Biochemist: The target is a BTB domain-containing protein from Caenorhabditis nigoni.

Target sequence: MLYGESAIDDSTVEGILHIGDMYATPMVVRKCEEFLLEKSKKSAKKLLEMVARYNLENLKQKCMSEIKTVADIQAVLPSNVEDLDHQILAELFKKSISLH

Starting nanobody, numbered sequentially along the chain: QVQLVESGGGLVQAGGSLRLSCAASGLTEDLNLMGWFRQAPGKEREFVAAIAYDGDANYADSVKGRFTISRDNSKNTQYLQMNSLKPEDTAVYYCAATRSIFGLTVESYDYWGQGTQVTVSS

Here is the predicted structure of the unmutated complex.
């Protein structure tokens, strides 16, 4: 039994998302992504980590749409860029070109 | 509406430390990033540091290793600990806040404090 929508918050969403992904429960994954899109206060770095881990396409598009400057991209790069998911790195690169 | 009030500025000798505070009030539940900018006389306002609601922090290269930003979400307050201060750190420091998940530039911030003077003497 899932708790109601009030049970999904920034402290619970990662655990619920992991379970929904593990048991291939698309409705649970979608509800978690909706929370992340509309109510989460997680940082850009954390949101992009979750995008990569759980393949959250709508959240990825939201994060990319909020990038306005090259400095915004620099803020989410790790010290070692090899630690960043390669698909996310490719998206950030394409965004950096379009900002010029 | 959000109001930001800075405190903690002052005069300090080079090598010294100061801790700035910024309290947010009003409709604060939408704020994601809080940060600090500074403006020296005759110069443009520049990014110093920012911290997301979840504690992820970013710093300008000129302050990395010397300044630490933190926040207490229960008090809607952020702090800037400034160590190893140099005369070039002398500026008016402004607290800023935004609902966006990105913000390393002045244009990204919706709300601003009045500023607090930090003066570092040699």
């Amino acid at each position: 039994m899932l708790y109601g929508e009030s049970a999904i918050d920034d402290s619970t969403v990662e655990g619920i998302l992991h379970i929904g992904d593990m048991y291939a429960t698309p409705m649970v994954v979608r509800k978690c992504e909706e929370f992340l899109l509309e109510k989460s206060k997680k940082s850009a770095k954390k949101l992009l980590e979750m995008v990569a881990r759980y393949n959250l396409e709508n959240l990825k598009q939201k994060c990319m749409s909020e990038i306005k400057t090259v400095a915004d991209i620099q803020a989410v790069l790790p010290s070692n860029v090899e630690d960043l998911d390669h698909q996310i790195l490719a998206e950030l690169f394409k965004k950096s070109i379009s900002l010029h | 509406q959000v109001q930001l009030v800075e405190s903690g500025g002052g005069l300090v000798q080079a090598g010294g430390s100061l801790r700035l505070s910024c309290a947010a009030s009003g409709l604060t539940e939408d704020l994601n990033l809080m940060g600090w900018f500074r403006q020296a006389p005759g110069k443009e306002r520049e990014f110093v540091a920012a911290i997301a609601y979840d504690g992820d922090a970013n710093y300008a290269d000129s302050v990395k290793g010397r300044f630490t930003i933190s926040r207490d979400n229960s008090k809607n307050t952020q702090y800037l600990q400034m160590n190893s201060l140099k005369p070039e750190d002398t500026a008016v420091y402004y607290c800023a806040a935004t609902r966006s998940i990105f913000g390393l530039t002045v244009e990204s911030y919706d709300y601003w404090g009045q500023g607090t003077q930090v003066t570092v003497s040699s």

Structural biologist: All the structures and effects here are computed, with each design judged at its predicted interface rather than measured.

Biochemist: What does Asp54Asn do, in the binder's CDR2?

Structural biologist: It is predicted to weaken binding. Asp54 rests against target Lys42 and Ser43, and hydrogen-bonds to both the side chain and backbone of Ser43. With asparagine, no reliable binding pose emerges. The two side chains have similar shapes, so the negative charge probably matters beside this lysine-rich loop. The starting design remains the baseline.

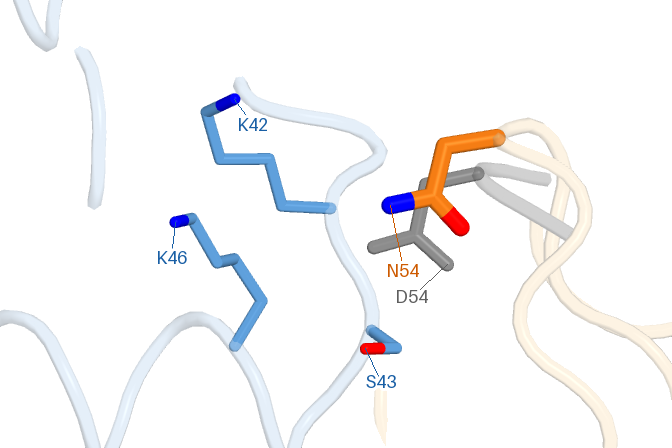
Asp54Asn with target Lys42, Ser43 and Lys46, showing the old side chain in gray, the new one in orange and target residues in blue. These views use one predicted model apiece and draw its polar contacts as dashes; some don't hold up in repeat predictions, and the text doesn't count them.

Biochemist: And Ala52Pro, in the same loop?

Structural biologist: Predicted affinity falls, so alanine stays. Ala52 sits against target Ser43, whereas the proline design cannot be placed with confidence. Proline's ring may crowd that spot or distort CDR2.

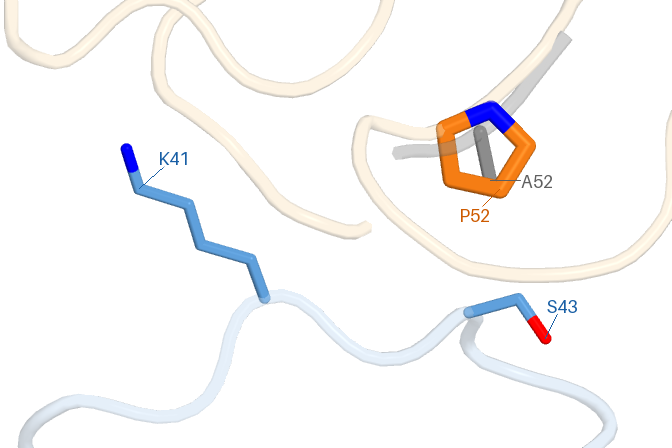
Ala52Pro with target Lys41 and Ser43.

Biochemist: What about Ile101Arg, in CDR3?

Structural biologist: It is predicted to be harmless but no improvement, so it is not kept. Ile101 packs against target Ala44, Leu47, Cys63 and Glu66. Arginine retains only Leu47 of these, but hydrogen-bonds to the backbone of target Leu36, Ser40 and Lys42. The polar bonds seem to make up for the lost packing.

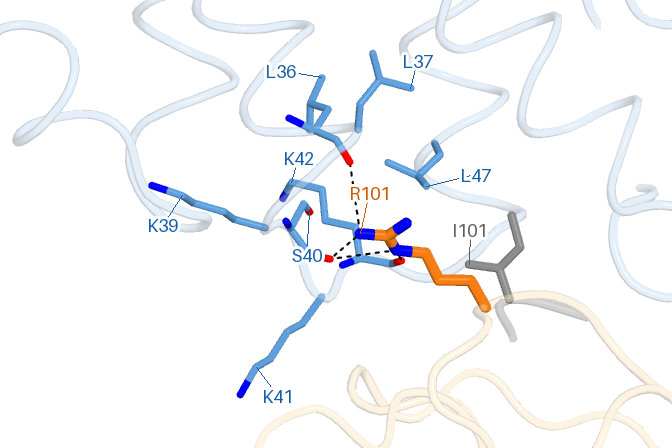
Ile101Arg with target Leu36, Ser40, Lys42, Leu47 and their neighbours.

Biochemist: How does Asn32Lys in CDR1 fare?

Structural biologist: It is predicted to strengthen binding and enters the baseline. Asparagine only grazes target Lys41 and Lys42, and lysine touches Ser40 and Lys41 just as lightly. These contacts do not explain the gain.

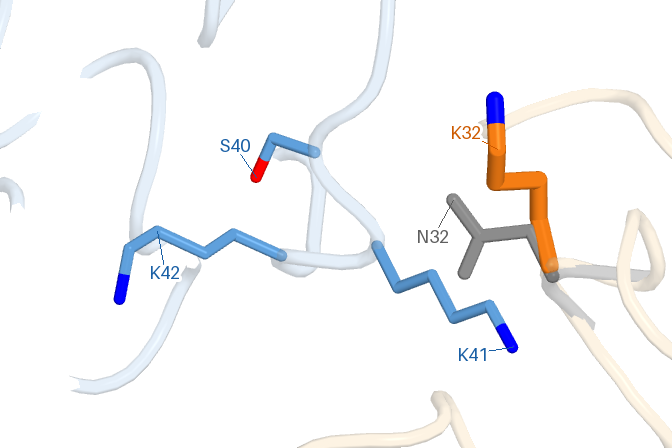
Asn32Lys with target Ser40, Lys41 and Lys42.

Biochemist: What happens with Asn58Gly, in CDR2?

Structural biologist: That design is predicted to bind far worse and is dropped. Asn58 lies against Ala75 in a target helix, and with glycine there is no dependable model of the complex. Removing the side chain may both cost that contact and loosen the binder's backbone.

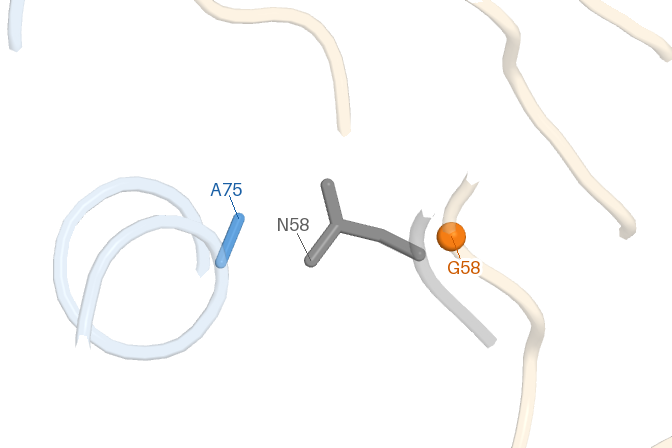
Asn58Gly with target Ala75.

Biochemist: And Ile101Val, back in CDR3?

Structural biologist: It is predicted to be harmful. In this baseline, isoleucine packs against target Ala44, Cys63 and Glu66. Valine, one carbon smaller, packs only against Ala44, while its backbone hydrogen-bonds to Glu66. Elsewhere, binder Phe102 picks up target Cys63, binder Thr105 meets target Thr69, and the backbone of binder Leu104 bonds to target Asp72. Those additions apparently cannot offset a less well filled site, and the baseline stands.

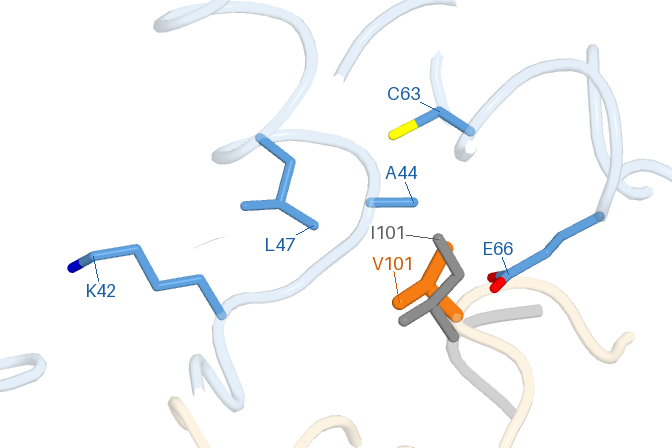
Ile101Val with target Lys42, Ala44, Leu47, Cys63 and Glu66.

Biochemist: What does Leu104Pro do, further along CDR3?

Structural biologist: Predicted affinity falls, so leucine is retained. It covers target Ala71 and Ala75, a small nonpolar patch on a helix. The proline design has no trustworthy pose, perhaps because proline reaches less far and restricts the loop's shape.

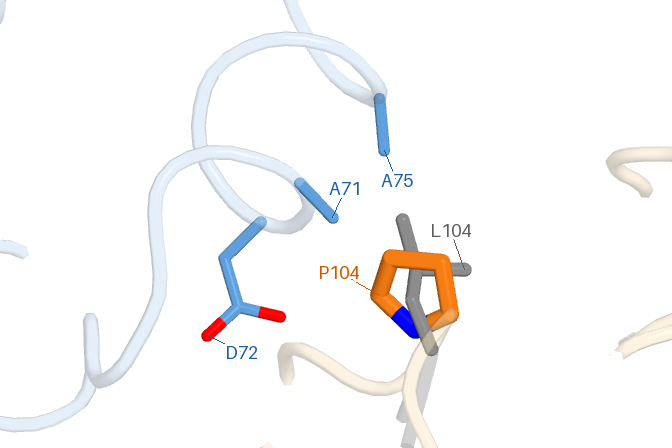
Leu104Pro with target Ala71, Asp72 and Ala75.

Biochemist: What about Asn58Ser together with Phe102Trp?

Structural biologist: The pair is predicted to weaken binding greatly, and neither edit is kept. Asn58 contacts target Ala75, while Phe102 in CDR3 nestles among target Ala44, Glu66, Ile67, Asp72 and Val76. Where the edited binder would sit is uncertain. Tryptophan may be too bulky, but its effect cannot be separated from the serine's.

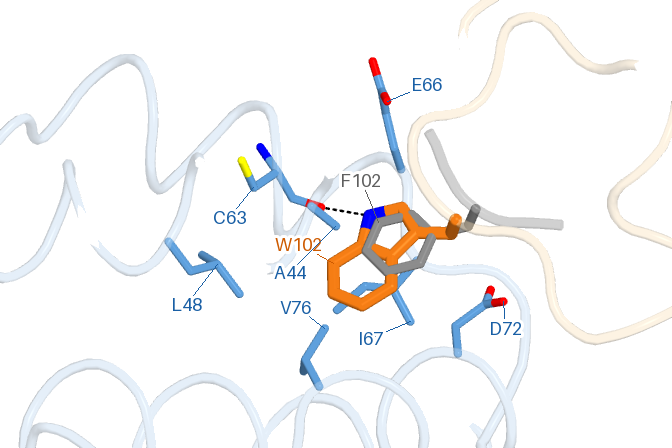
Phe102Trp with target Ala44, Glu66, Ile67, Asp72, Val76 and their neighbours.

Biochemist: And Phe102His alone?

Structural biologist: It is predicted to be very harmful, so phenylalanine stays. No convincing pose replaces the one in which the phenyl ring meets target Ala44, Ile67 and Val76. Histidine is aromatic too, but smaller and more polar, which probably suits those nonpolar side chains poorly.

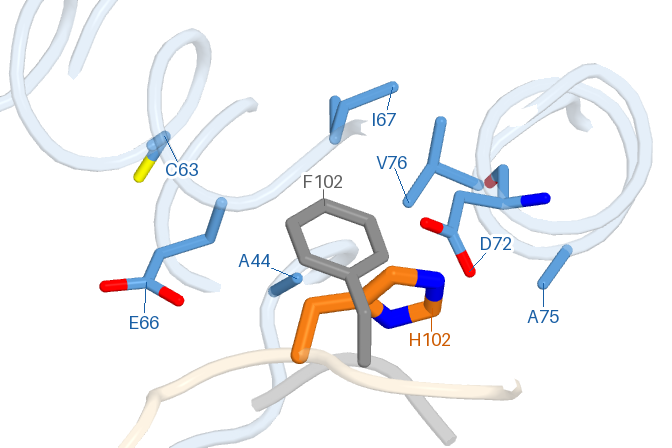
Phe102His with target Ala44, Glu66, Ile67, Asp72, Val76 and nearby residues.

Biochemist: How about Lys32Leu in CDR1 with Thr105Leu in CDR3?

Structural biologist: This design is predicted to bind worse and is set aside. Both positions go from glancing contact to real packing, Leu32 against target Lys41 and Leu105 against target Thr69. However, binder Ile101 loses target Cys63. That loss or the removal of lysine's amino group could matter, but neither edit can be singled out.

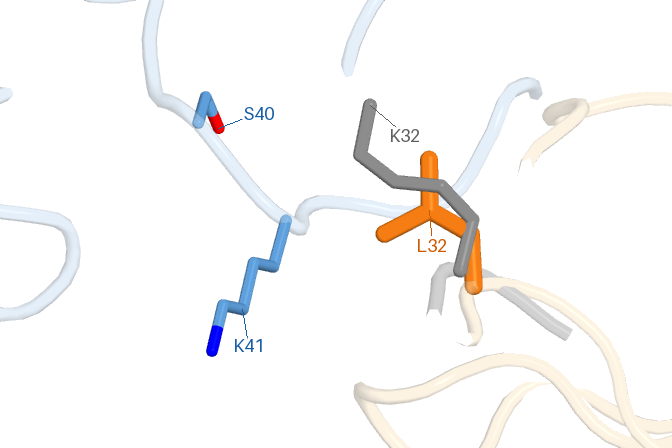
Lys32Leu with target Ser40 and Lys41.

Biochemist: What does Ala52Asp do in CDR2?

Structural biologist: Predicted affinity falls sharply, and the baseline is unchanged. A charged group replaces the methyl that lies against target Ser43, and the complex can no longer be modelled reliably. Taken with the proline result, this suggests a tight spot suited to a small, neutral residue.

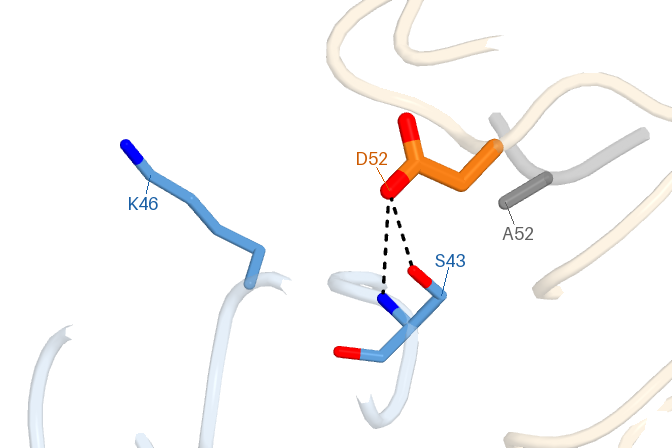
Ala52Asp with target Ser43 and Lys46.

Biochemist: And Ile101Asn, in CDR3?

Structural biologist: It is predicted to be helpful and is carried forward. Isoleucine's packing against target Ala44, Cys63 and Glu66 gives way to a polar network. Asparagine hydrogen-bonds to target Lys62 and the backbone of Ser40 and Lys42, touches Leu47, and bonds to Glu66 through its own backbone.

Its neighbours adjust. Binder Phe102 gains a backbone hydrogen bond to target Glu66 and trades Ile67 for Ala75. Binder Leu104 loses target Ala71 and Ala75, and binder Lys32 comes near the like charge of target Lys62. The new bonds seem to outweigh these costs. Arginine also reaches the target's backbone without a net gain, so asparagine's compact fit may be what counts.

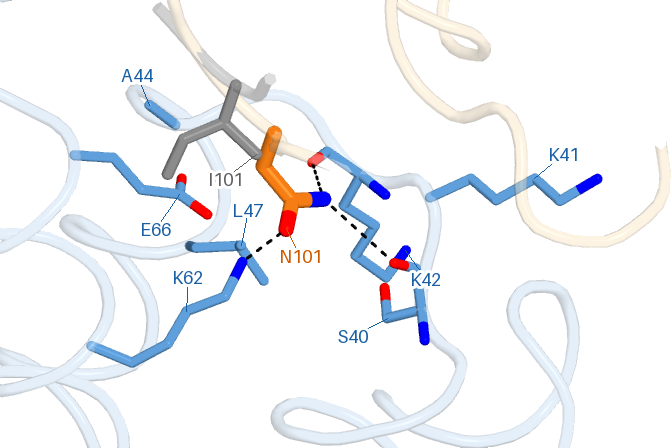
Ile101Asn with target Ser40, Lys42, Leu47, Lys62, Glu66 and their neighbours.

Biochemist: What happens with Lys32Arg in CDR1?

Structural biologist: It is predicted to weaken binding, so lysine stays. Lysine lies against target Lys41, near Lys62, whereas arginine hydrogen-bonds to the backbone of target Ser40. Binder Asn101 then loses its bonds to Ser40 and Lys62, and binder Asp56 loses its packing against target Ser43. There is added packing, from binder Asn58 to target Ala75 and from binder Phe102 to target Cys63 and Ile67, but arginine may do more harm by competing with Asn101.

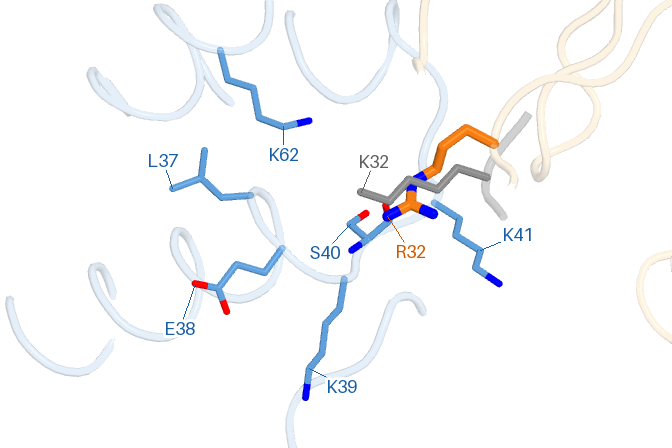
Lys32Arg with target Leu37 through Lys41, and Lys62.

Biochemist: What about Asp56Glu and Asn58Thr together, in CDR2?

Structural biologist: The design is predicted to bind much worse, and both edits are discarded. Asp56 touches target Ser43 and forms a salt bridge with Lys45, while Asn58 now only brushes Ala75. The edited binder has no credible placement. Glutamate's extra length could misalign the salt bridge, or threonine's branching could disturb the loop, and either might be responsible.

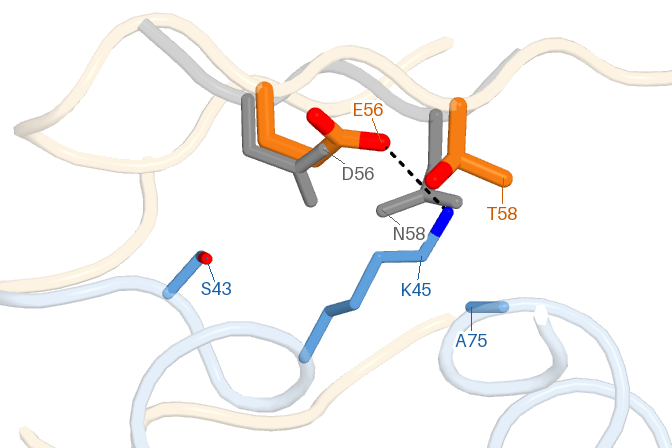
Asp56Glu and Asn58Thr with target Ser43, Lys45 and Ala75.

Biochemist: How does Phe102Ile in CDR3 fare?

Structural biologist: It is predicted to be harmful and is not kept. Isoleucine still meets target Ala44, Glu66, Asp72 and Val76, but swaps Ala75 for Ile67 and lacks the backbone bond to Glu66. Binder Asn101 also loses its bond to target Ser40. Binder Asn58, Asn101 and Leu104 gain packing against target Ala75, Ala44 and Ala71, respectively. Being nonpolar is apparently not enough here, and the flat ring may hold CDR3 in a better position for hydrogen bonding.

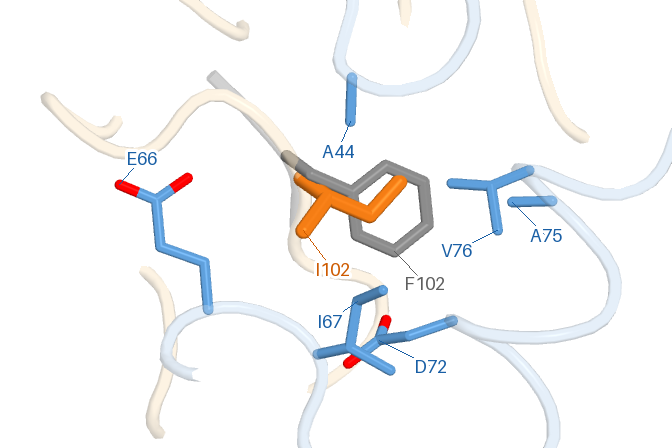
Phe102Ile with target Ala44, Glu66, Ile67, Asp72, Ala75 and Val76.

Biochemist: And Ser100Leu, in the same loop?

Structural biologist: Predicted affinity rises, making this the new baseline. Both serine and leucine rest against target Glu66, so no new partner explains the gain. Leucine may cover more of the glutamate's nonpolar stem.

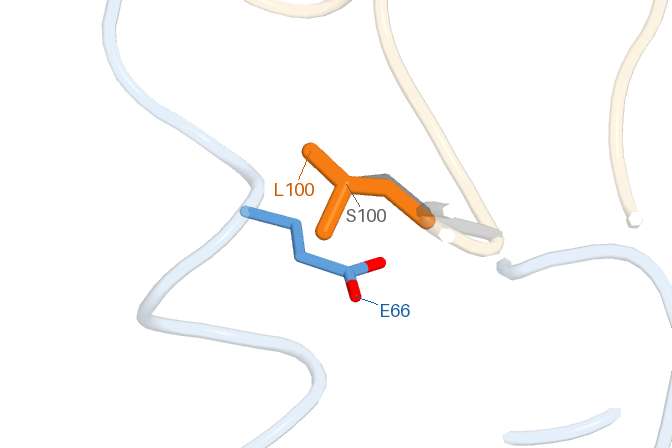
Ser100Leu with target Glu66.

Biochemist: What about Leu31Ile in CDR1 with Thr105Val in CDR3?

Structural biologist: Together they are predicted to strengthen binding, and both are kept. Binder residue 31 only skims target Lys41 before and after. Thr105 has no consistent contact, while valine lightly touches target Lys68 and Thr69. Such faint contacts do not explain the improvement, and neither edit can take the credit alone.

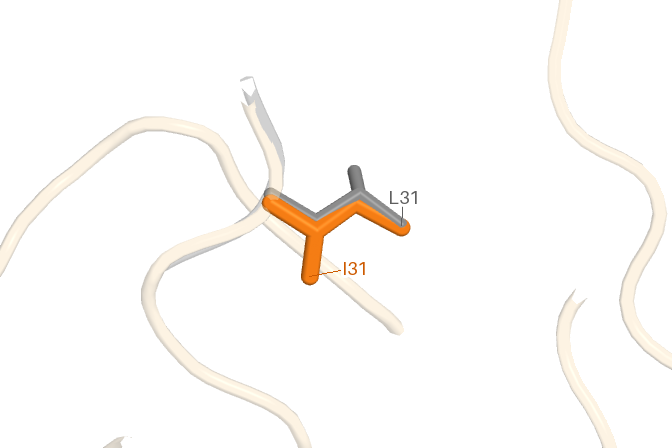
Leu31Ile, with no target residue close enough to be drawn.

Biochemist: Which design is best overall?

Structural biologist: The one carrying Leu31Ile, Asn32Lys, Ser100Leu, Ile101Asn and Thr105Val. It is predicted to bind far better than the starting nanobody, and its interface is modelled with confidence.

Its sequence: QVQLVESGGGLVQAGGSLRLSCAASGLTEDIKLMGWFRQAPGKEREFVAAIAYDGDANYADSVKGRFTISRDNSKNTQYLQMNSLKPEDTAVYYCAATRLNFGLVVESYDYWGQGTQVTVSS

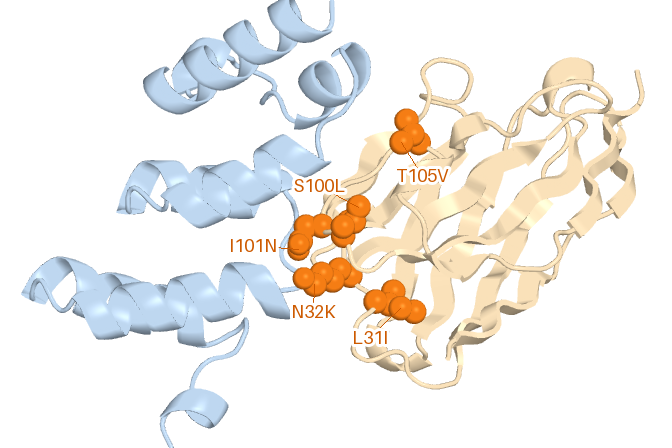
The whole final complex, with the target in pale blue, the binder in pale orange and side chains that differ from the start as orange spheres.

Biochemist: So what does this target want from a binder?

Structural biologist: The predictions favor hydrogen bonds to the target loop from Ser40 to Ser43, combined with packing against the neighbouring helices. In CDR3, that means a compact, polar Asn101 linking the loop's backbone to target Lys62, the phenyl ring of Phe102 among target Ala44, Ile67, Ala75 and Val76, and leucines at 100 and 104 against target Glu66 and Asp72.

In CDR2, they favor a small Ala52, Asp54 bonded to target Ser43, Asp56 paired with target Lys45, and keeping Asn58 despite its slight contact. In CDR1, they favor Lys32, which in the best design bonds to the backbone of target Glu38 and Ser40. Binder Glu29 and Tyr53 also contact target Lys41, though neither is varied, and binder Ile31 and Val105 are supported only as a pair.

They disfavor proline at binder positions 52 and 104, aspartate at 52, asparagine at 54, glycine at 58, arginine at 32, valine at 101, and histidine or isoleucine at 102. Even a conservative edit that adds packing can lower predicted affinity, so the hydrogen bonds around Asn101 and the fit of Phe102 appear worth protecting.